Researcher: The target is a response regulator from Pontibacter, and the surface to cover is a shallow, mostly greasy patch formed by helices and neighbouring loops, with acidic residues at one end. The binder is a 64-residue minibinder that lays strands across it.
Target sequence: MRIAIFENEYDAAVRTPFQAVNIIYFNNSLSVENFPSSQAFGKFYKINQYDKVFIDIDLSKNSEMDGFDVAREILKLGYPETRIIILTGHLGIQAKIVEKGLPKLKVVTKPIFLDDLRAALQ
Starting binder: MERKKYTYREVRERERGRRPRRLRKRLRKRSRDKNGNLIVVEIDELYSKRNDRLYRDVYILEYN

Modelled complex:
């Protein structure tokens, strides 16, 4: 299973929970790739190569597209909404997602708890 | 090659009505990456009486 993670601060708070879940619950079978920006990912048509996509809403710091823009773009390409997980440090993000014209997406809040991440990856 | 260690701590609320243990080893698992390098993951639970908090510490040890 290939996982794409749009996150500009991956090593600080995201890498270790993913590695732990991968090893403990997925027999280290997950292929995890981090993209710190939309431009680091490149052409979005390749998104269909990934089985799940995690998107940090606060991606915009050094990224041409913010997390909402990334989610919108891959949905336009036909990527299934059930494979999209929003990463956020903020509560109440579902209302904001709907306000941005996006469907109801799964959310994992930071700090990432292993059990929440395991559930999102199943 | 060198050994790398990564640590991650969850801060969890103590379950109401349970008697917490000070330290309990929960899990230790060994795995190999695609290059054959050994990876060891450990999870420990620690109750801090001072903070009245349950900590779950995750250690990842990578060897090559």
């Amino acid at each position: 299973m290939r996982i794409a993670i749009f996150e500009n601060e991956y090593d600080a708070a995201v890498r270790t929970p993913f590695q732990a879940v991968n090893i403990i619950y997925f027999n280290n079978s997950l292929s995890v790739e981090n993209f710190p920006s939309s431009q680091a990912f490149g052409k979005f048509y390749k998104i269909n190569q990934y089985d799940k996509v995690f998107i940090d809403i606060d991606l915009s710091k050094n990224s041409e597209m913010d997390g909402f823009d990334v989610a919108r773009e891959i949905l336009k390409l036909g990527y299934p909404e059930t494979r999209i997980i929003i990463l956020t440090g903020h509560l109440g993000i579902q209302a904001k997602i709907v306000e941005k014209g996006l469907p109801k997406l799964k959310v994992v809040t930071k700090p990432i708890f292993l059990d929440d991440l395991r559930a999102a990856l199943q | 090659m060198e050994r790398k260690k990564y640590t991650y701590r969850e801060v969890r609320e103590r379950e109401r009505g349970r008697r917490p243990r000070r330290l309990r080893k929960r899990l230790r698992k060994r795995s190999r990456d695609k290059n054959g390098n050994l990876i060891v993951v450990e999870i420990d639970e620690l109750y801090s009486k001072r903070n009245d908090r349950l900590y779950r510490d995750v250690y990842i040890l990578e060897y090559n």

Modeller: On the target, one helix offers Ala13, Thr16, Pro17, Gln19, Ala20, Ile23 and Ile24. Beside it lie the loop residues Pro111, Ile112 and Phe113, then Leu114, Asp115 and Asp116. The binder's Tyr8 and Glu10, on strand 1, sit over the Pro17 and Leu114 region. Strands 2 and 3 cover Ile23 and Ile24, and on strand 4 Arg56 pairs with Asp115 while Ile60 and Glu62 reach Gln19. Structures and outcomes here are all computed, not measured: each effect comes from comparing interface scores given by a structure prediction model.

Researcher: Step one is a double substitution, serine 31 to phenylalanine on strand 2 and isoleucine 39 to alanine on strand 3. Is that variant an improvement over the working design?

Modeller: No, it's a predicted step backward, so the working design stays. Both original residues pack on the target's Ile23. The variant has no reliable modelled pose, so its new contacts can't be read. Trimming Ile39 probably gives up greasy contact, but the two changes can't be separated.

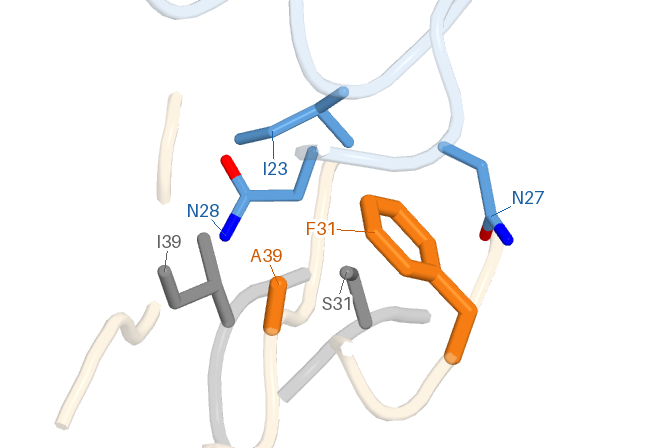
Serine 31 to phenylalanine and isoleucine 39 to alanine, near the target's Ile23, Asn27 and Asn28; old side chains are gray, new ones orange and target residues blue. These views use one predicted model apiece and draw its polar contacts as dashes; a bond that most other predictions lack is treated as absent in the text.

Researcher: Next, arginine 56 to glutamine on strand 4. Does it turn this into a better or a worse binder?

Modeller: A worse binder, by prediction, and the arginine is kept. Arg56 forms a salt bridge with the target's Asp115. Glutamine has no charge, so that pairing is lost, which likely accounts for the drop. Where the glutamine settles is unclear in the model.

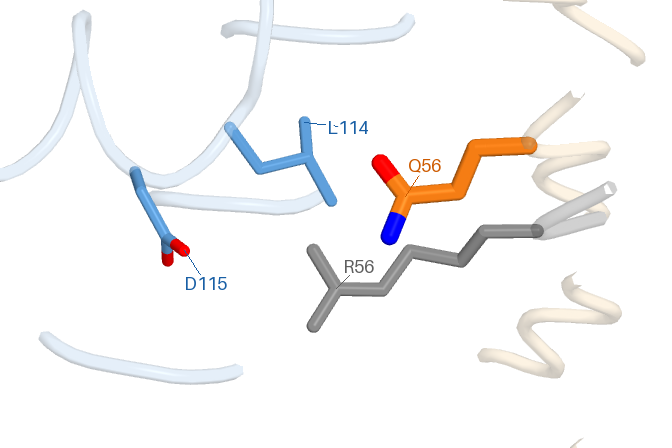
Arginine 56 to glutamine, with the target's Leu114 and Asp115.

Researcher: Does glutamate 10 to isoleucine, on strand 1, hurt binding?

Modeller: Yes, it is predicted to hurt binding, and the glutamate remains. Glu10 packs on the target's Phe113 and Leu114, and its side chain hydrogen-bonds to the backbone of Leu114. Isoleucine is greasy enough for the packing but can't make that hydrogen bond, a plausible reason for the loss.

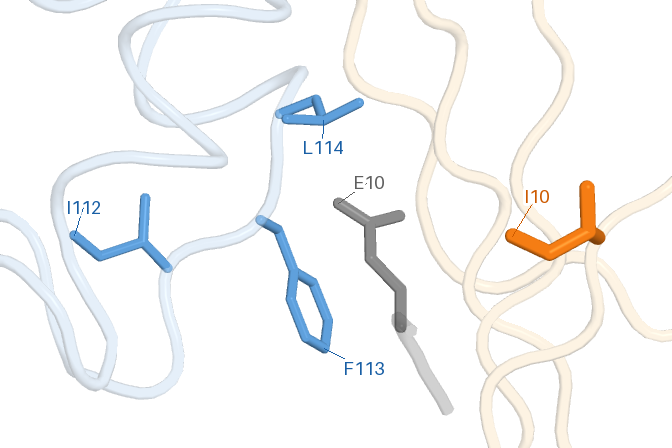
Glutamate 10 to isoleucine, laid onto the earlier design's pose, with the target's Ile112, Phe113 and Leu114.

Researcher: Does pairing tyrosine 8 to serine with lysine 29 to tyrosine leave affinity intact?

Modeller: No, affinity is predicted to drop, and neither substitution is carried forward. Tyr8 packs on the target's Thr16, Pro17 and Leu114 and hydrogen-bonds to the backbone of Ile112, while Lys29 packs on Ile23. Serine is too small to replace that much packing, which may be part of the trouble, though tyrosine 29 could contribute as well.

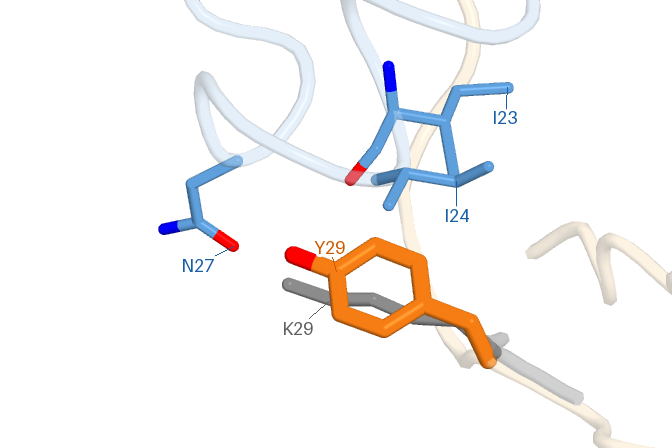
Lysine 29 to tyrosine, laid onto the earlier design's pose, with the target's Ile23, Ile24 and Asn27.

Researcher: A basic question: what do glutamate 10 to isoleucine, arginine 12 to methionine and lysine 29 to methionine, made together, do to affinity for the target?

Modeller: They reduce it, according to the prediction, so the working design is unchanged. Glu10 again gives up its hydrogen bond to the backbone of the target's Leu114. Arg12 has only a faint contact with Asp115, and Lys29 packs on Ile23. The set swaps three charged side chains for greasy ones beside a partly acidic surface, a likely handicap, but the shares can't be divided.

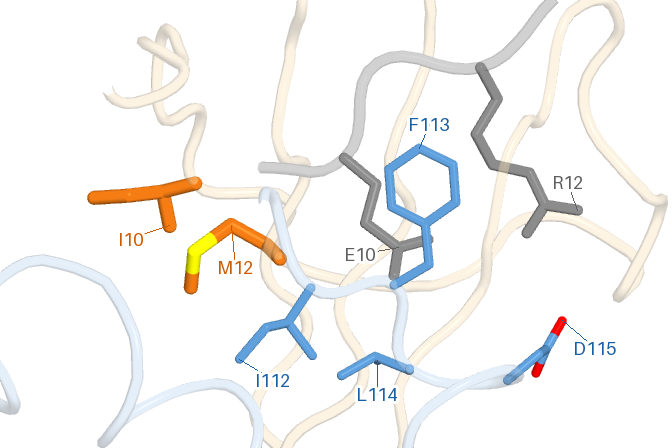
Glutamate 10 to isoleucine and arginine 12 to methionine, laid onto the earlier design's pose, with the target's Ile112, Phe113, Leu114 and Asp115.

Researcher: Thinking about tyrosine 8 to arginine. Worth it?

Modeller: Probably not; binding is predicted to fall, and Tyr8 stays. Here position 8 changes alone. Tyrosine offers an aromatic ring to the target's Thr16, Pro17 and Leu114, plus a hydrogen bond to the backbone of Ile112. Arginine can hydrogen-bond too, but it brings a charge to a largely greasy spot, which probably suits it less.

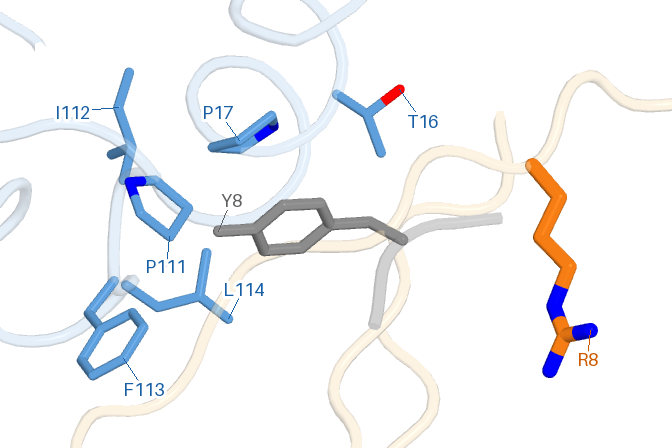
Tyrosine 8 to arginine, laid onto the earlier design's pose, with the target's Thr16, Pro17, Pro111, Ile112, Phe113 and Leu114.

Researcher: Now arginine 56 to glutamine again, this time with valine 58 to isoleucine, also on strand 4. Is the pair an improvement on the working design?

Modeller: Yes, a predicted improvement, and both substitutions join the working design. The modelled pose shifts. Gln56 gives up the salt bridge but hydrogen-bonds to the backbone of the target's Ile112 and Leu114 and packs on Phe113. Val58 has only slight contact; Ile58 packs on Thr16, Pro17, Ala20 and Leu114. Since glutamine alone does worse, the larger isoleucine probably matters, at least in combination. Glu10 loses its hydrogen bond to Leu114, and Tyr8 gains Ala13.

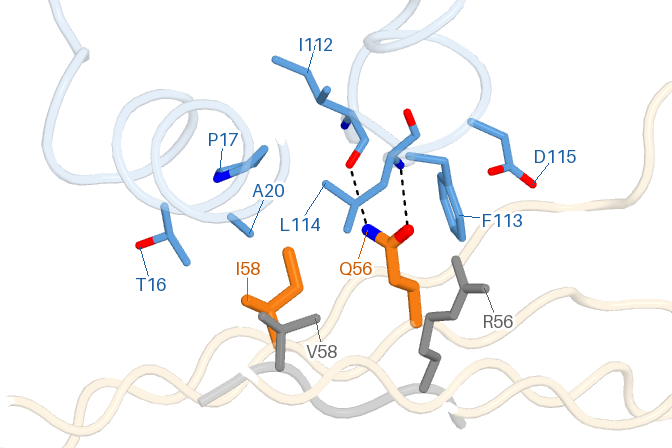
Arginine 56 to glutamine and valine 58 to isoleucine, with the target's Thr16, Pro17, Ala20, Ile112, Phe113, Leu114 and Asp115.

Researcher: From that design, does arginine 12 to phenylalanine make a better or a worse binder?

Modeller: A worse one, as modelled, so Arg12 stays. In the shifted pose it packs on the target's Phe113 and forms a salt bridge with Asp116. Phenylalanine could stack on a greasy neighbour but can't answer the acid's charge, the likeliest cost.

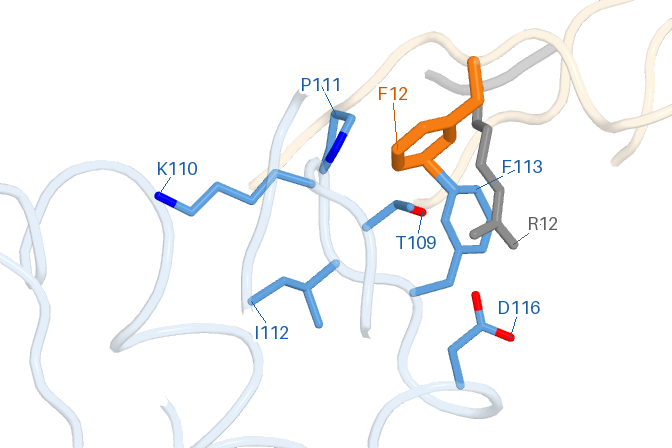
Arginine 12 to phenylalanine, with the target's Thr109, Lys110, Pro111, Ile112, Phe113 and Asp116.

Researcher: Does lysine 25 to serine, on strand 2, hurt the binder's binding?

Modeller: Yes, predicted binding suffers, and the lysine is kept. Lys25 forms a salt bridge with the target's Asp115. Serine is short and uncharged, so it can't replace that, which fits the result.

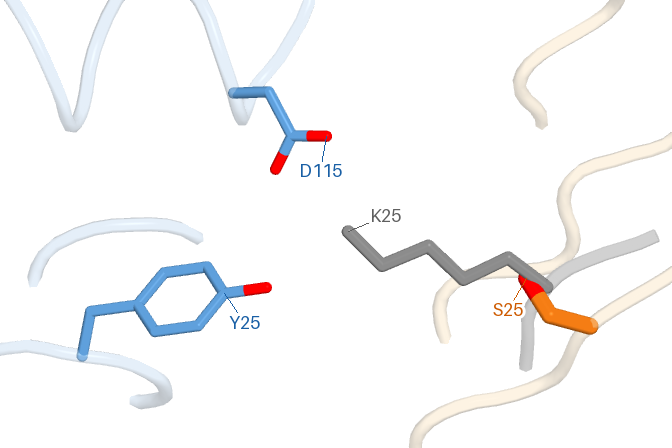
Lysine 25 to serine, with the target's Tyr25 and Asp115.

Researcher: And lysine 25 to arginine: does it leave affinity intact?

Modeller: No, affinity is predicted to increase, and Arg25 enters the working design. It keeps the salt bridge with the target's Asp115 and adds a hydrogen bond to the target's Tyr25. Arginine has more hydrogen-bonding groups than lysine, so it can plausibly serve both partners. The binder's Ser31 also gains a hydrogen bond to Asn28.

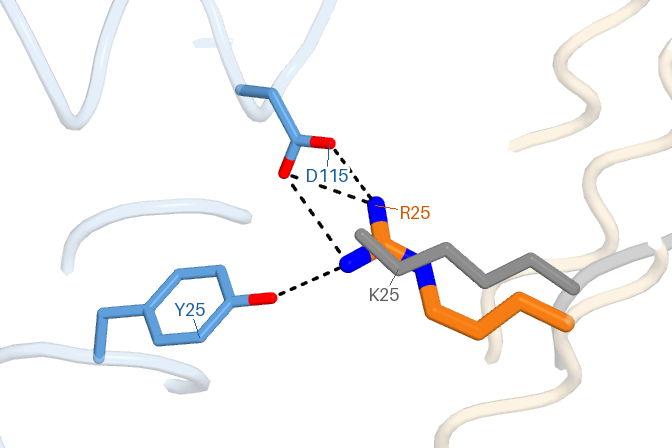
Lysine 25 to arginine, with the target's Tyr25 and Asp115.

Researcher: What does arginine 19 to tyrosine, out in a loop, do to affinity?

Modeller: It reduces it in the prediction, so Arg19 remains. Neither side chain holds a steady contact with the target, so nothing at position 19 itself explains the result. The change shows up on strand 1, where Tyr8 loses its packing on the target's Thr16 and Glu10 loses Pro111 and Phe113.

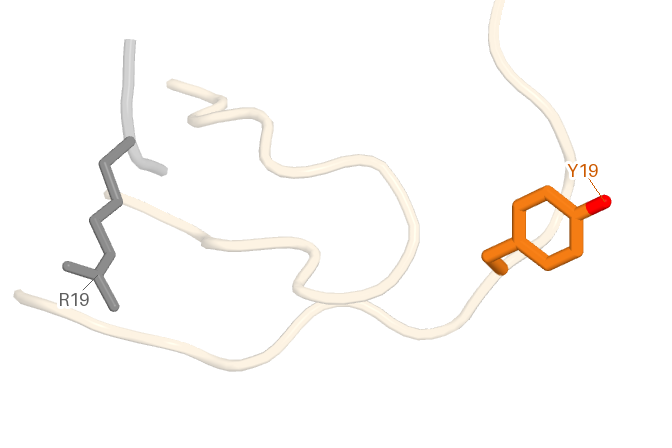
Arginine 19 to tyrosine, with the old binder laid onto the new pose; no target residue is close enough to be drawn.

Researcher: Thinking about three together: glutamate 10 to phenylalanine, serine 31 to alanine and valine 41 to alanine, the last on strand 3. Worth it?

Modeller: Probably, yes. A gain in binding is predicted, and all three are carried forward. Phe10 keeps the target's Pro111 and Phe113 and adds Pro17, as a larger greasy ring might. Ala31 loses the hydrogen bond to Asn28 and keeps only light contacts, while Ala41 still packs on Ala20, Ile23 and Ile24. Tyr8 pays a price, losing Ala13 and Pro17. No single substitution can claim the gain.

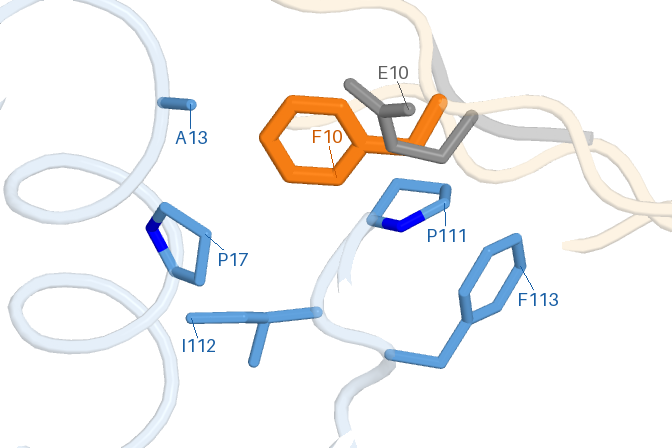
Glutamate 10 to phenylalanine, with the target's Ala13, Pro17, Pro111, Ile112 and Phe113.

Researcher: Is glutamine 56 to asparagine an improvement over the working design?

Modeller: No, it's a large predicted step backward, and Gln56 stays. Glutamine hydrogen-bonds to the backbone of the target's Ile112 and Leu114 and packs on Phe113; asparagine holds none of these steadily. It carries the same amide on a shorter side chain, so reach is the likely problem. Arg12 also loses Pro111, and Leu27 loses Ile24.

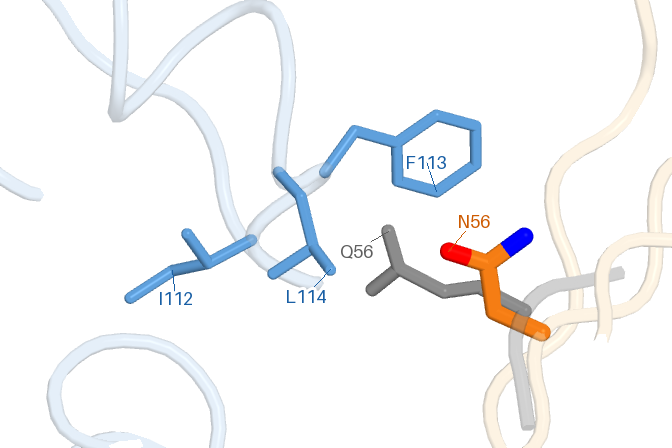
Glutamine 56 to asparagine, with the target's Ile112, Phe113 and Leu114.

Researcher: Does lysine 29 to isoleucine give a better or a worse binder?

Modeller: A much worse one, by prediction, so the lysine is kept. Lys29 packs on the target's Ile23 and Ile24, where isoleucine might look at home. The contacts show no charged partner for the lysine, so they don't explain why losing it costs so much.

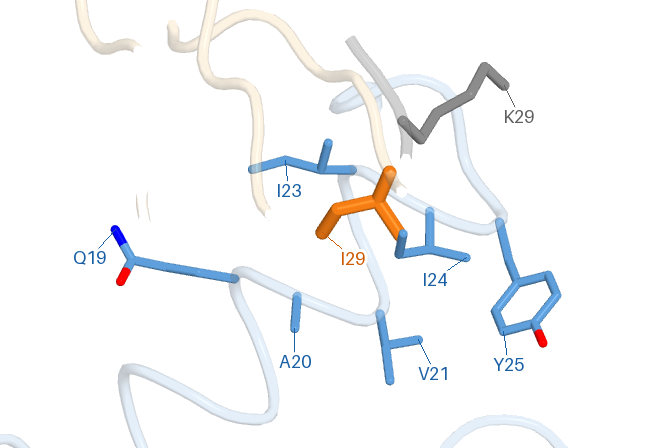
Lysine 29 to isoleucine, laid onto the earlier design's pose, with the target's Gln19, Ala20, Val21, Ile23, Ile24 and Tyr25.

Researcher: Does phenylalanine 10 to leucine, with isoleucine 60 to leucine on strand 4, hurt binding?

Modeller: Yes, it's predicted to hurt, and neither is adopted. Leu10 keeps the target's Pro111 and Phe113 but loses Pro17; Leu60 keeps Gln19 but loses Ala20. Gln56 also drops its hydrogen bond to the backbone of Ile112. New packing on Leu114 from Gln56 and Ile58 apparently doesn't make up for this, and the two leucines can't be judged apart.

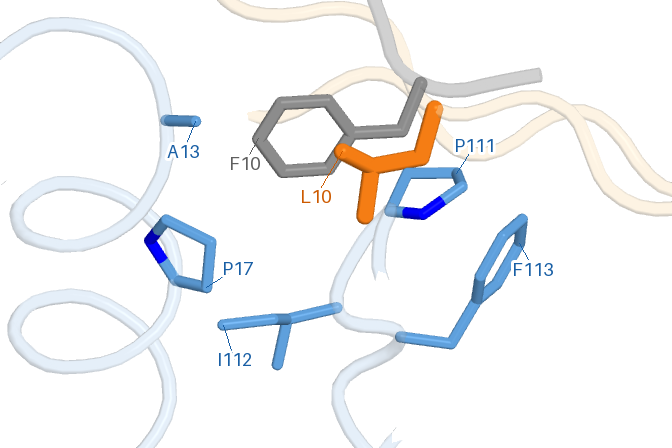
Phenylalanine 10 to leucine, with the target's Ala13, Pro17, Pro111, Ile112 and Phe113.

Researcher: Do arginine 12 to asparagine, arginine 28 to leucine and isoleucine 58 to asparagine together leave affinity intact?

Modeller: No, affinity is predicted to drop sharply, and the working design stands. Arg12 packs on the target's Pro111 and Phe113 and pairs with Asp116; Ile58 packs on Thr16, Pro17 and Ala20; Arg28 only grazes Ile24. Asparagine brings neither charge to position 12 nor a greasy surface to position 58, so both probably contribute, though their shares are unknown.

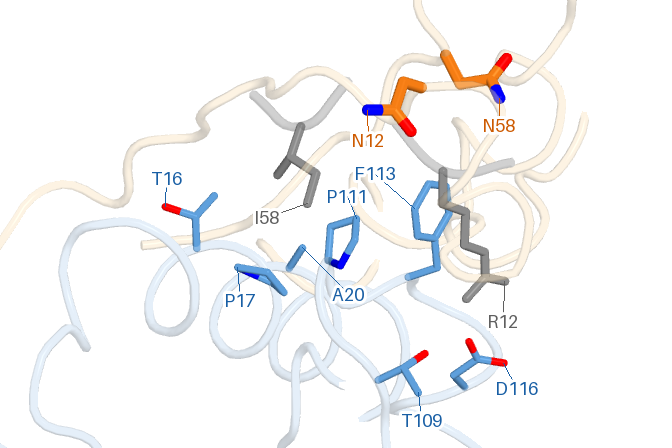
Isoleucine 58 to asparagine and arginine 12 to asparagine, laid onto the earlier design's pose, with the target's Thr16, Pro17, Ala20, Thr109, Pro111, Phe113 and Asp116.

Researcher: What do leucine 54 to tryptophan and glutamine 56 to tyrosine, both on strand 4, do to affinity?

Modeller: Together they reduce it, the model predicts, and both are dropped. Leu54 packs on the target's Phe113, whereas Trp54 finds no steady contact. Tyr56 packs on Leu114 but loses both of glutamine's backbone hydrogen bonds, and Arg25 loses its salt bridge with Asp115. Tyr8 regains Ala13 and Pro17, which isn't enough. Two bulkier side chains may crowd this edge.

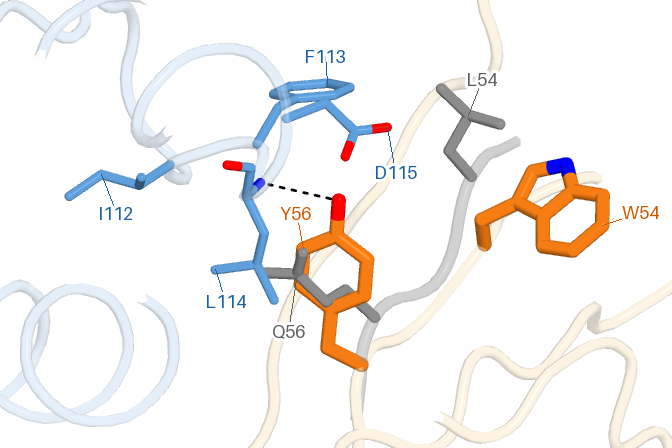
Glutamine 56 to tyrosine and leucine 54 to tryptophan, with the target's Ile112, Phe113, Leu114 and Asp115.

Researcher: Thinking about phenylalanine 10 to alanine. Worth it?

Modeller: Probably, yes. A gain in binding is predicted, and Ala10 enters the working design. It still packs on the target's Pro111 and Phe113, though it gives up Pro17. Tyr8 now packs on Ala13, Pro17 and Pro111, perhaps because the smaller neighbour leaves it room. The costs are Arg12's contact with Pro111 and Gln56's hydrogen bond to the backbone of Ile112.

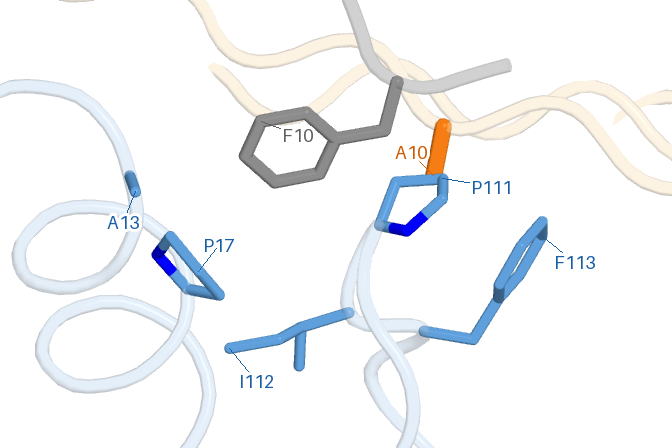
Phenylalanine 10 to alanine, with the target's Ala13, Pro17, Pro111, Ile112 and Phe113.

Researcher: Where does that leave the design?

Modeller: This is the best design overall, predicted to be far better than the start, with a confident modelled interface. It carries Ala10, Arg25, Ala31, Ala41, Gln56 and Ile58.
Final binder: MERKKYTYRAVRERERGRRPRRLRRRLRKRARDKNGNLIVAEIDELYSKRNDRLYQDIYILEYN

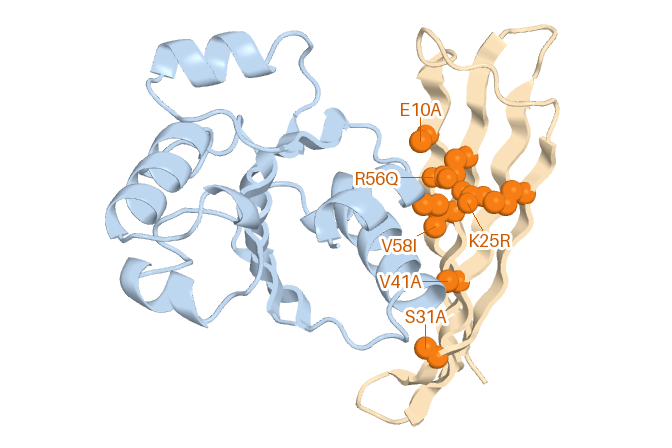
The whole final complex, with the target pale blue, the binder pale orange and the side chains that differ from the start shown as orange spheres.

Researcher: So what does this target want from a binder?

Modeller: The predictions favor tyrosine at position 8, an aromatic side chain that also hydrogen-bonds, over the target's Pro17 and Ile112. At the acidic end they favor positive charge: arginine at 25 for Asp115 and Tyr25, and arginine at 12 for Asp116. Position 56 wants glutamine's length and amide, but its benefit over arginine appears only alongside Ile58, which supplies greasy contact with Thr16 and Pro17.

Position 10 depends on its surroundings. Isoleucine loses to glutamate in the starting design, while alanine beats phenylalanine later, so adding grease there is no rule. Alanines at 31 and 41 are tolerated within a winning trio, but their separate effects are unknown. Lysine 29 is best left alone: tyrosine and methionine fail in combinations, and isoleucine fails alone, for reasons the contacts don't show.

What to avoid is removing charge facing Asp115 or Asp116 without a replacement contact, shortening Gln56, or putting a polar side chain at 58, though that last warning comes from a combined change. Even a loop residue that doesn't touch the target, such as Arg19, can matter. Whether any of these designs really binds remains unknown.